# Tuning a minibinder against a ClpP-like protease

The target is a ClpP-like protease from Mclasvirinae.

Target sequence: MSDECLSHTSSMDSTYVVSEDEDGRDVIRYFFRGYINDEAVSPLIEQIYYWDGHYPDSRWEIDINSPGGEIFPSIALFGAVRRHSQRMGGNHHITTRVSGMAASGGELLLQAGDHRVGGLMDMIMIHEPLHSYEDSSTSKVYEDLRRADEWIHRLAVVHCERATTMSPANFRDKLKNGDWWMYTDEALDLGFLDEVEQ

Starting binder sequence: SDADDPGFTLELYDMRAGKILPDVVDLNRLDLDAMRAYFLANTAMDEAEFDAYYAFLDDIVDELRAAGRRRITIYTQHSPASERR

Computed backbone of the complex, before any changes:
């Protein structure tokens, strides 16, 4: 078997499963896999509105295996999921689960859930936005840096509002060292996950 | 599969159109060879992709049954066969 077979999985492939828990409540489980871009996100956001309308009392479970992707589709997906969450006054208890990797925009999606879960071998990764300034005007560089700084602040707030041991300043210090990979036990200790499944 | 099984149903769903395709098929009644033929005829999957996908679905159903879930219905979207290269 080769890694090439796995690389040919279309980002348009999608699966969701509706089932009933022991109390008769609908549970919707969705499997988000792959790169985050507009093609992956737009249909899912439409699907989220469909679930909200047709399963108004349902609980949602979103399994994530994603390296991340483009920043604005990532923000759009995060916002769409989060506004339906009970934490934000929505109608649905939402569990987000890392199943393999939740990195960058995929990790941001993980943070949209009311209950954030991962397994012993799973990993998350947080990093700063990547920049290239080749052939850029001075004004463009300054504006890009200011926007990136505000983004990093907001990313820190999203993570630290649910953490008990991490300040936004310490969060930002961690990001200065490059890609911040961690296994789920460290993420749990920091308050970036709510549960580690054995 | 068990006739008493409360629900393993596959439906093709085009998420871009927001609806179930007109020729919805109850795939619980097909053996594996018939199901493979159906997916190969109607989606862009090749045999290896189908085998991997079926194994994934089988694992999910087993997991949900072990968790006590009932009335399991799977909705799936894949590129149509016309997009096969």
């Amino acid at each position: 078997m080769s890694d090439e077979c796995l690389s040919h999985t279309s980002s348009m492939d999608s699966t969701y499963v509706v089932s009933e828990d022991e109390d008769g409540r609908d549970v919707i489980r969705y499997f988000f896999r792959g790169y985050i871009n507009d093609e992956a996100v737009s249909p899912l956001i439409e699907q989220i509105y469909y679930w909200d309308g047709h399963y108004p009392d349902s609980r949602w479970e979103i399994d994530i295996n994603s390296p991340g992707g483009e920043i604005f589709p990532s923000i759009a997906l995060f916002g769409a999921v989060r506004r339906h969450s009970q934490r934000m006054g929505g109608n649905h208890h939402i569990t987000t689960r890392v199943s393999g990797m939740a990195a960058s925009g995929g990790e941001l999606l993980l943070q949209a859930g009311d209950h954030r879960v991962g397994g012993l071998m799973d990993m998350i990764m947080i990093h700063e936005p990547l920049h290239s300034y080749e052939d850029s005007s001075t004004s463009k560089v300054y504006e890009d840096l200011r926007r990136a700084d505000e983004w990093i602040h907001r990313l820190a707030v999203v993570h630290c509002e649910r953490a008990t041991t991490m300040s936004p300043a310490n969060f930002r210090d961690k990001l200065k060292n490059g890609d911040w990979w961690m296994y789920t036990d460290e993420a749990l200790d920091l308050g970036f996950l709510d549960e580690v499944e054995q | 599969s068990d006739a008493d099984d409360p629900g393993f149903t596959l439906e093709l769903y085009d998420m871009r159109a927001g609806k179930i395709l007109p020729d919805v098929v109850d795939l619980n009644r097909l053996d594996l060879d018939a199901m493979r033929a159906y997916f190969l005829a109607n989606t862009a999957m090749d045999e290896a992709e189908f085998d991997a996908y079926y194994a994934f679905l089988d694992d999910i159903v087993d997991e949900l049954r072990a968790a006590g879930r009932r009335r399991i219905t799977i909705y799936t979207q894949h590129s149509p066969a016309s997009e096969r290269r």

All structures and binding effects described here are computed predictions rather than measurements.

## The pairing strand and the neighbouring helix

Step 1 applies T73M/S79Y to the starting binder, the first incumbent. Binder Thr73 sits in a strand, making a backbone hydrogen bond with target Val18, while Ser79, in the following loop, grazes target Met12 and Asp13. The pair is predicted to be neutral and is set aside. Met73 keeps the backbone bond, which needs no particular side chain. Tyr79 rests against target His8 and Met12, showing that added contact need not bring a net gain.

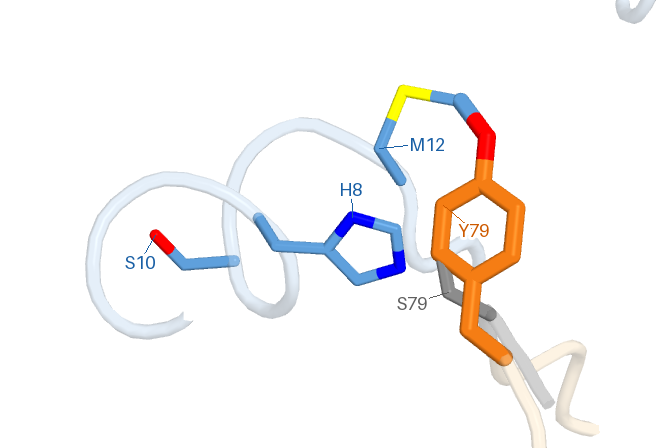
Binder mutation S79Y, with the old side chain in gray, the new one in orange, and target His8, Ser10 and Met12 in blue. In every panel, a dashed line is a polar contact in that particular model; some don't hold up in repeat predictions, and the text doesn't count them.

Step 2 tries R71M/I74R. The binder's loop residue Arg71 forms a salt bridge with target Glu20, and its strand residue Ile74 lies against target Val17. The predicted effect is strongly negative. No reliable bound arrangement emerges, so any explanation is an inference: a charge pair is removed just as a long, charged side chain replaces a hydrophobic contact.

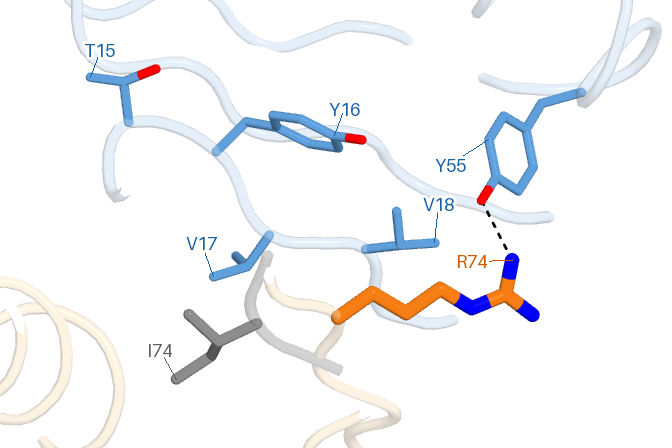
Binder mutation I74R with target Thr15, Tyr16, Val17, Val18 and Tyr55.

Step 3 makes I60L/S79A. Binder Ile60, on the second helix, contacts target Phe31, and Ser79 lightly brushes target Met12 and Asp13. Computed binding goes up, and this design becomes the incumbent. Leu60 still meets Phe31, while Ala79 settles against Met12 and hydrogen-bonds through its backbone to Asp13. Binder Tyr13, Met15 and Arg16 gain contacts, although Phe56 and Leu64 lose some. The binder may be seated better, but neither mutation can be credited alone.

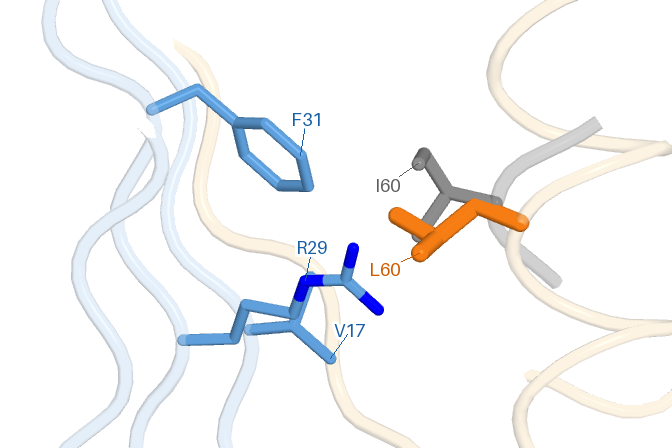
Binder mutation I60L with target Val17, Arg29 and Phe31.

## The two ends of the strand

Step 4 introduces R69K/Q77G. Binder Arg69, in the loop before the strand, hydrogen-bonds to target Ser19, touches target Asp21 and Val27, and pairs with target Glu61 while lying near the like-charged target Arg59. Binder Gln77 bonds to the backbones of target Met12 and Ser14. The change is predicted to be neutral, so the incumbent stays. Lys69 hardly reaches the target, and Gly77 keeps only the Ser14 bond. The lost interactions may be worth little, or may be offset as binder Met15 and Arg16 find new partners.

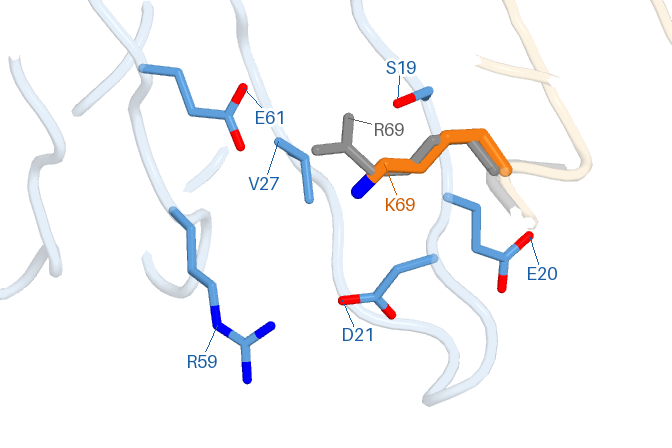
Binder mutation R69K with target Ser19, Asp21, Val27, Arg59 and Glu61.

Step 5, R71D/I74R, changes the binder arginine that pairs with target Glu20 and the isoleucine that covers target Val17. Computed binding goes down sharply. The complex cannot be modelled with confidence. Asp71 could repel Glu20, but this variant shares I74R with step 2, making arginine at 74 a common suspect.

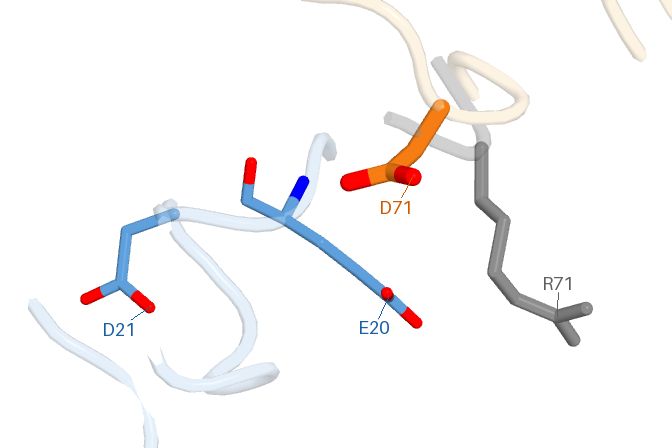
Binder mutation R71D with target Glu20 and Asp21.

Step 6 tests Q77T/P80Y. Binder Gln77 bonds to target Met12 and Ser14, and the loop residue Pro80 only skims Met12. The variant is inferior by the score. Thr77 retains just the Ser14 bond, Tyr80 finds no lasting partner, and binder Ala79 comes away from Met12. Glycine at 77 also gave up the Met12 bond, without a net penalty, so the cost more likely reflects threonine's branched shape or the loss of proline's restraint on the loop.

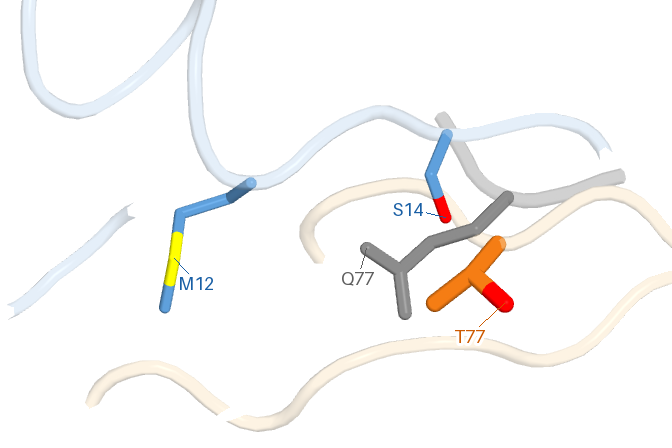
Binder mutation Q77T with target Met12 and Ser14.

## Side chains on and around the strand

Step 7 combines F56I/R70N. On the binder's second helix, Phe56 leans on target Phe31, while the loop residue Arg70 shares a backbone hydrogen bond with target Glu20. The mutations are predicted to destabilize the complex. Asn70 preserves that bond, but Ile56 touches target Met12 instead of Phe31. Losing the contact between aromatic rings is a plausible cause, though it is not tested separately.

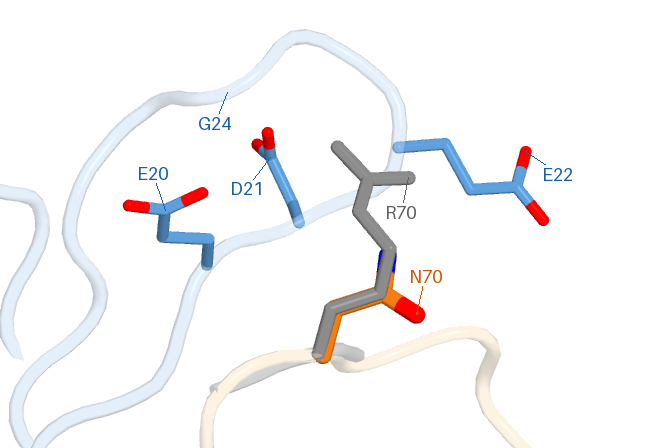
Binder mutation R70N with target Glu20, Asp21, Glu22 and Gly24.

Step 8 alters two binder loops with M15N/H78Y. Met15 lies against target Tyr30 and Pro43, and His78 makes glancing contact with target Met12 and Asp13. The predicted effect is negative. Asn15 has no consistent contact, Tyr78 merely brushes target Ser11, and binder Gln77 and Ala79 both lose Met12. A short, polar asparagine probably cannot replace methionine's flexible hydrophobic surface, and the tyrosine may also disturb its neighbours.

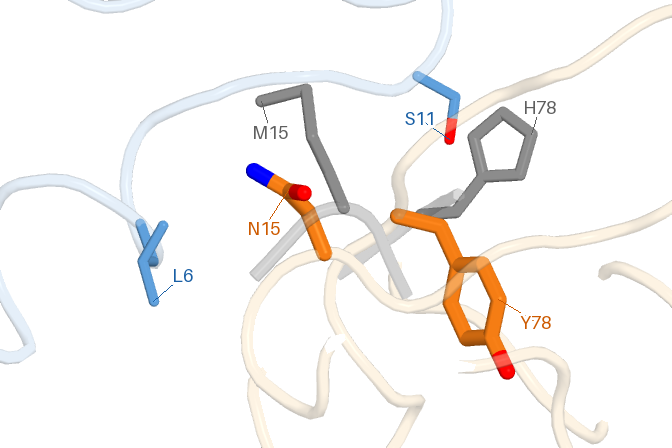
Binder mutations M15N/H78Y, with the old binder laid onto the new pose, and target Leu6 and Ser11.

Step 9 brings in R71H/Y75T. Binder Arg71 makes the salt bridge to target Glu20. Binder Tyr75 pairs its backbone with target Tyr16 and spreads its ring over that residue and target Val18. This combination is predicted to be deleterious. His71 offers Glu20 a hydrogen bond in place of the salt bridge, and Thr75 keeps Tyr16 but no longer reaches Val18. Both weaker charge pairing and reduced coverage of the target strand may contribute.

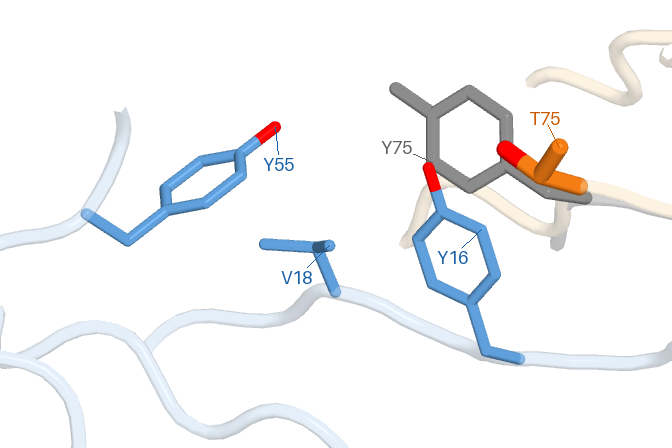
Binder mutation Y75T with target Tyr16, Val18 and Tyr55.

Step 10 is R69Q/S82I. Binder Arg69 contacts target Ser19, Asp21, Val27 and Glu61, close to target Arg59, whereas Ser82, in the binder's tail, has no regular partner. The pair is predicted to stabilize the complex and is carried forward in the new incumbent. Gln69 keeps the Ser19 hydrogen bond and the Asp21 contact, and binder Met15 moves from target Tyr30 and Pro43 to target Tyr16. An uncharged amide may relieve repulsion from Arg59 enough to repay the lost Glu61 salt bridge. Ile82 stays off the target, although an indirect contribution remains possible.

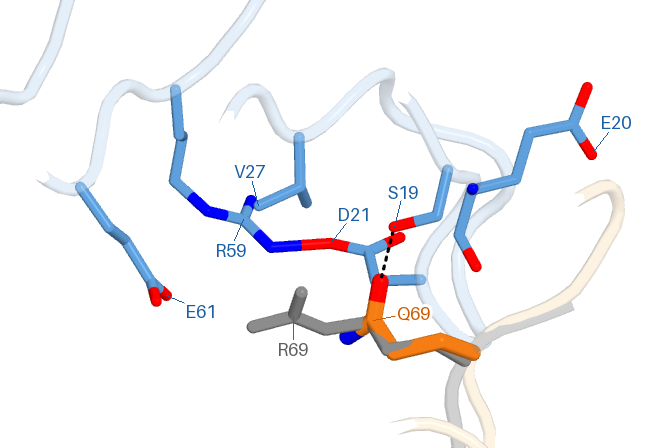
Binder mutation R69Q with target Ser19, Asp21, Val27, Arg59 and Glu61.

Step 11 applies R16N/T73V. The binder's loop residue Arg16 now only grazes target Ser10, and Thr73 is backbone-paired with target Val18. Computed binding is essentially unchanged, and the incumbent is retained. Asn16 makes no persistent contact, Val73 keeps the pairing, and binder Phe56 and Leu64 regain target Thr15 and Val17, respectively. Together with step 1, this suggests that position 73 contributes mainly through its backbone.

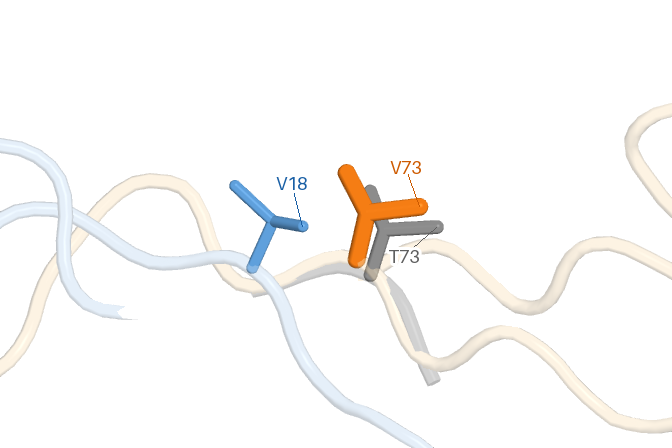
Binder mutation T73V with target Val18.

## The helix face and the target's sheet

Step 12 makes L60P/Y75I. Binder Leu60 meets target Phe31, and Tyr75 covers target Tyr16 and Val18. The result is far inferior by the score. There is no dependable pose to inspect. Proline lacks the backbone amide hydrogen that a helix uses, so it may distort the second helix, while isoleucine removes the aromatic ring at 75, as threonine did in step 9.

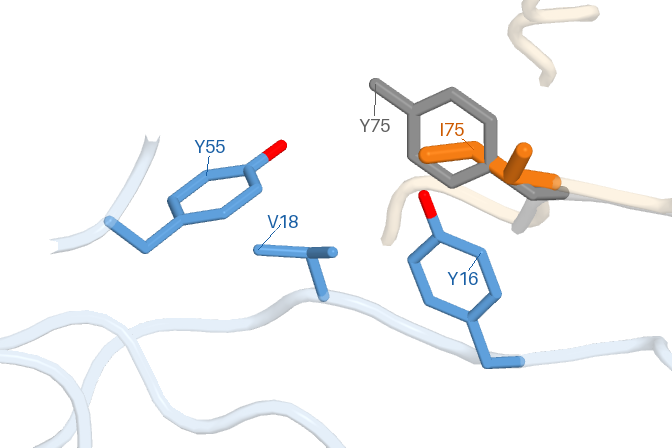
Binder mutation Y75I with target Tyr16, Val18 and Tyr55.

Step 13 tries R16P/Y53E. Binder Arg16 skims target Ser10, and Tyr53, on the second helix, hydrogen-bonds to target Thr15. The mutations are predicted to be strongly deleterious. The binder shifts: Glu53 bonds to target Ser11, binder Thr76 takes over Thr15, and Pro16 has no stable contact. Glutamate may be a poor substitute for tyrosine's ring and reach. Asparagine was tolerated at 16, but proline could reshape that loop, where binder Met15 loses target Tyr16.

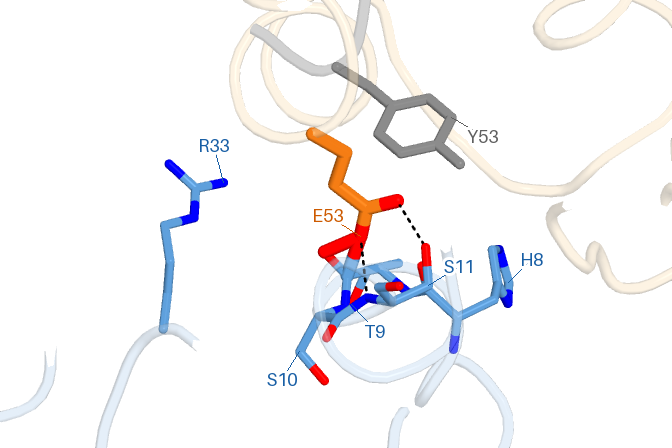
Binder mutation Y53E, with the old binder laid onto the new pose, and target His8, Thr9, Ser10, Ser11 and Arg33.

Step 14 tests F56W/Q69F. Binder Phe56 touches target Phe31, while Gln69 hydrogen-bonds to target Ser19 and contacts target Asp21. Computed binding goes down. Yet both new side chains reach further, Trp56 to target Thr15, Phe31 and Arg33, and Phe69 to target Ser19, Asp21 and Val27. Phenylalanine gives up the hydrogen bond and puts a nonpolar ring beside polar groups, which may outweigh the added packing. The contacts do not reveal whether tryptophan helps or hurts.

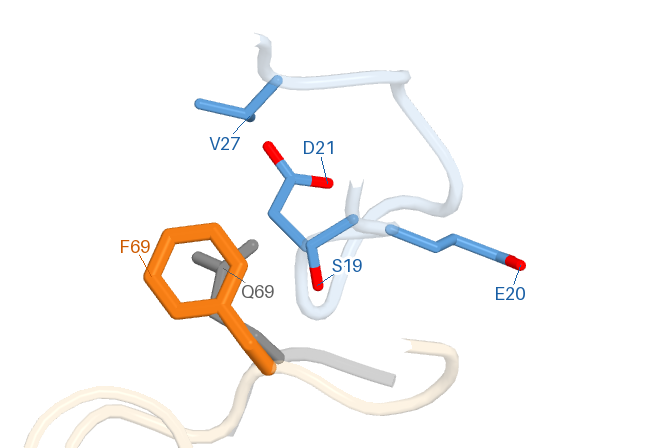
Binder mutation Q69F with target Ser19, Glu20, Asp21 and Val27.

Step 15 introduces R16H/I74T. Binder Arg16 is just within reach of target Ser10, and Ile74 sits against target Val17. The predicted effect is large and negative. Thr74 still touches Val17, but the binder changes position, with His16 brushing target Pro43 and Glu46. Threonine is branched like isoleucine but smaller and more polar, so it probably makes a poorer hydrophobic partner. That reading also fits both I74R variants, although position 74 is never changed alone.

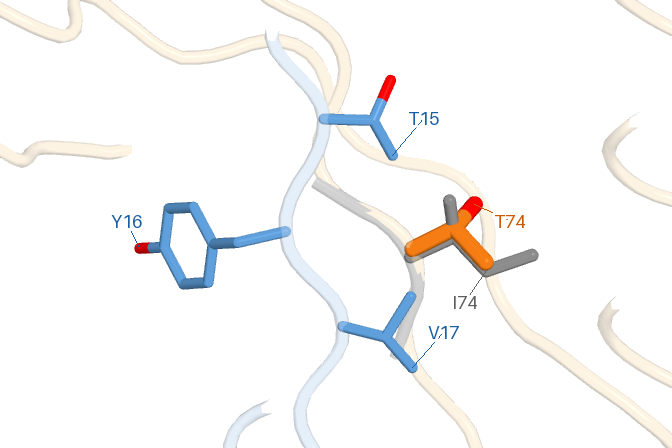
Binder mutation I74T with target Thr15, Tyr16 and Val17.

## The whole interface

The best design is the incumbent from step 10, carrying I60L/R69Q/S79A/S82I. It is far superior to the start by the score, and its interface is predicted with confidence.

Final binder sequence: SDADDPGFTLELYDMRAGKILPDVVDLNRLDLDAMRAYFLANTAMDEAEFDAYYAFLDDLVDELRAAGQRRITIYTQHAPAIERR

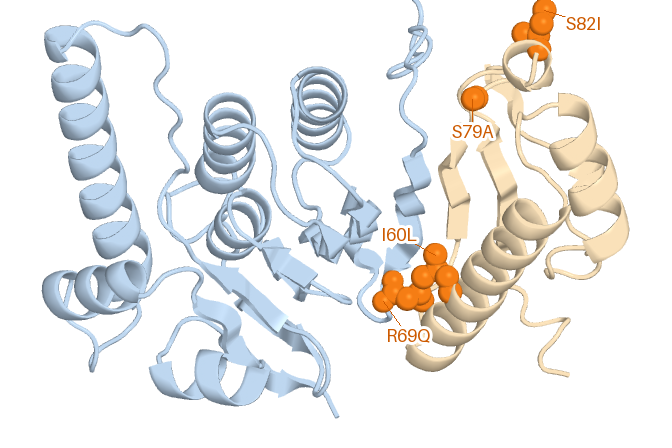
The whole final complex, with the target in pale blue, the binder in pale orange, and side chains that differ from the start as orange spheres.

The predictions favor a binder that extends the target's sheet, with the backbones of binder residues 70, 73, 75 and 77 bonded to target Glu20, Val18, Tyr16 and Ser14, respectively. Along this stretch they favor a positive Arg71 for target Glu20, a hydrophobic Ile74 for target Val17, and an aromatic Tyr75 over target Tyr16 and Val18. Position 73 is permissive.

On the binder's helix, the preferred set is Phe56 and Leu60 against target Phe31, with Tyr53 bonded to target Thr15. Binder Glu63 pairs with target Arg29 but is never varied. In the binder's loops, the models favor a hydrophobic Met15, an uncharged hydrogen-bonding Gln69 and a small Ala79.

Because the mutations come in pairs, each preference is an inference. With that limit, the predictions argue against charge or polarity at binder position 74, proline in the helix, loss of the rings at 53, 56 or 75, removal of the positive charge at 71, and bulk added merely to touch more of the target.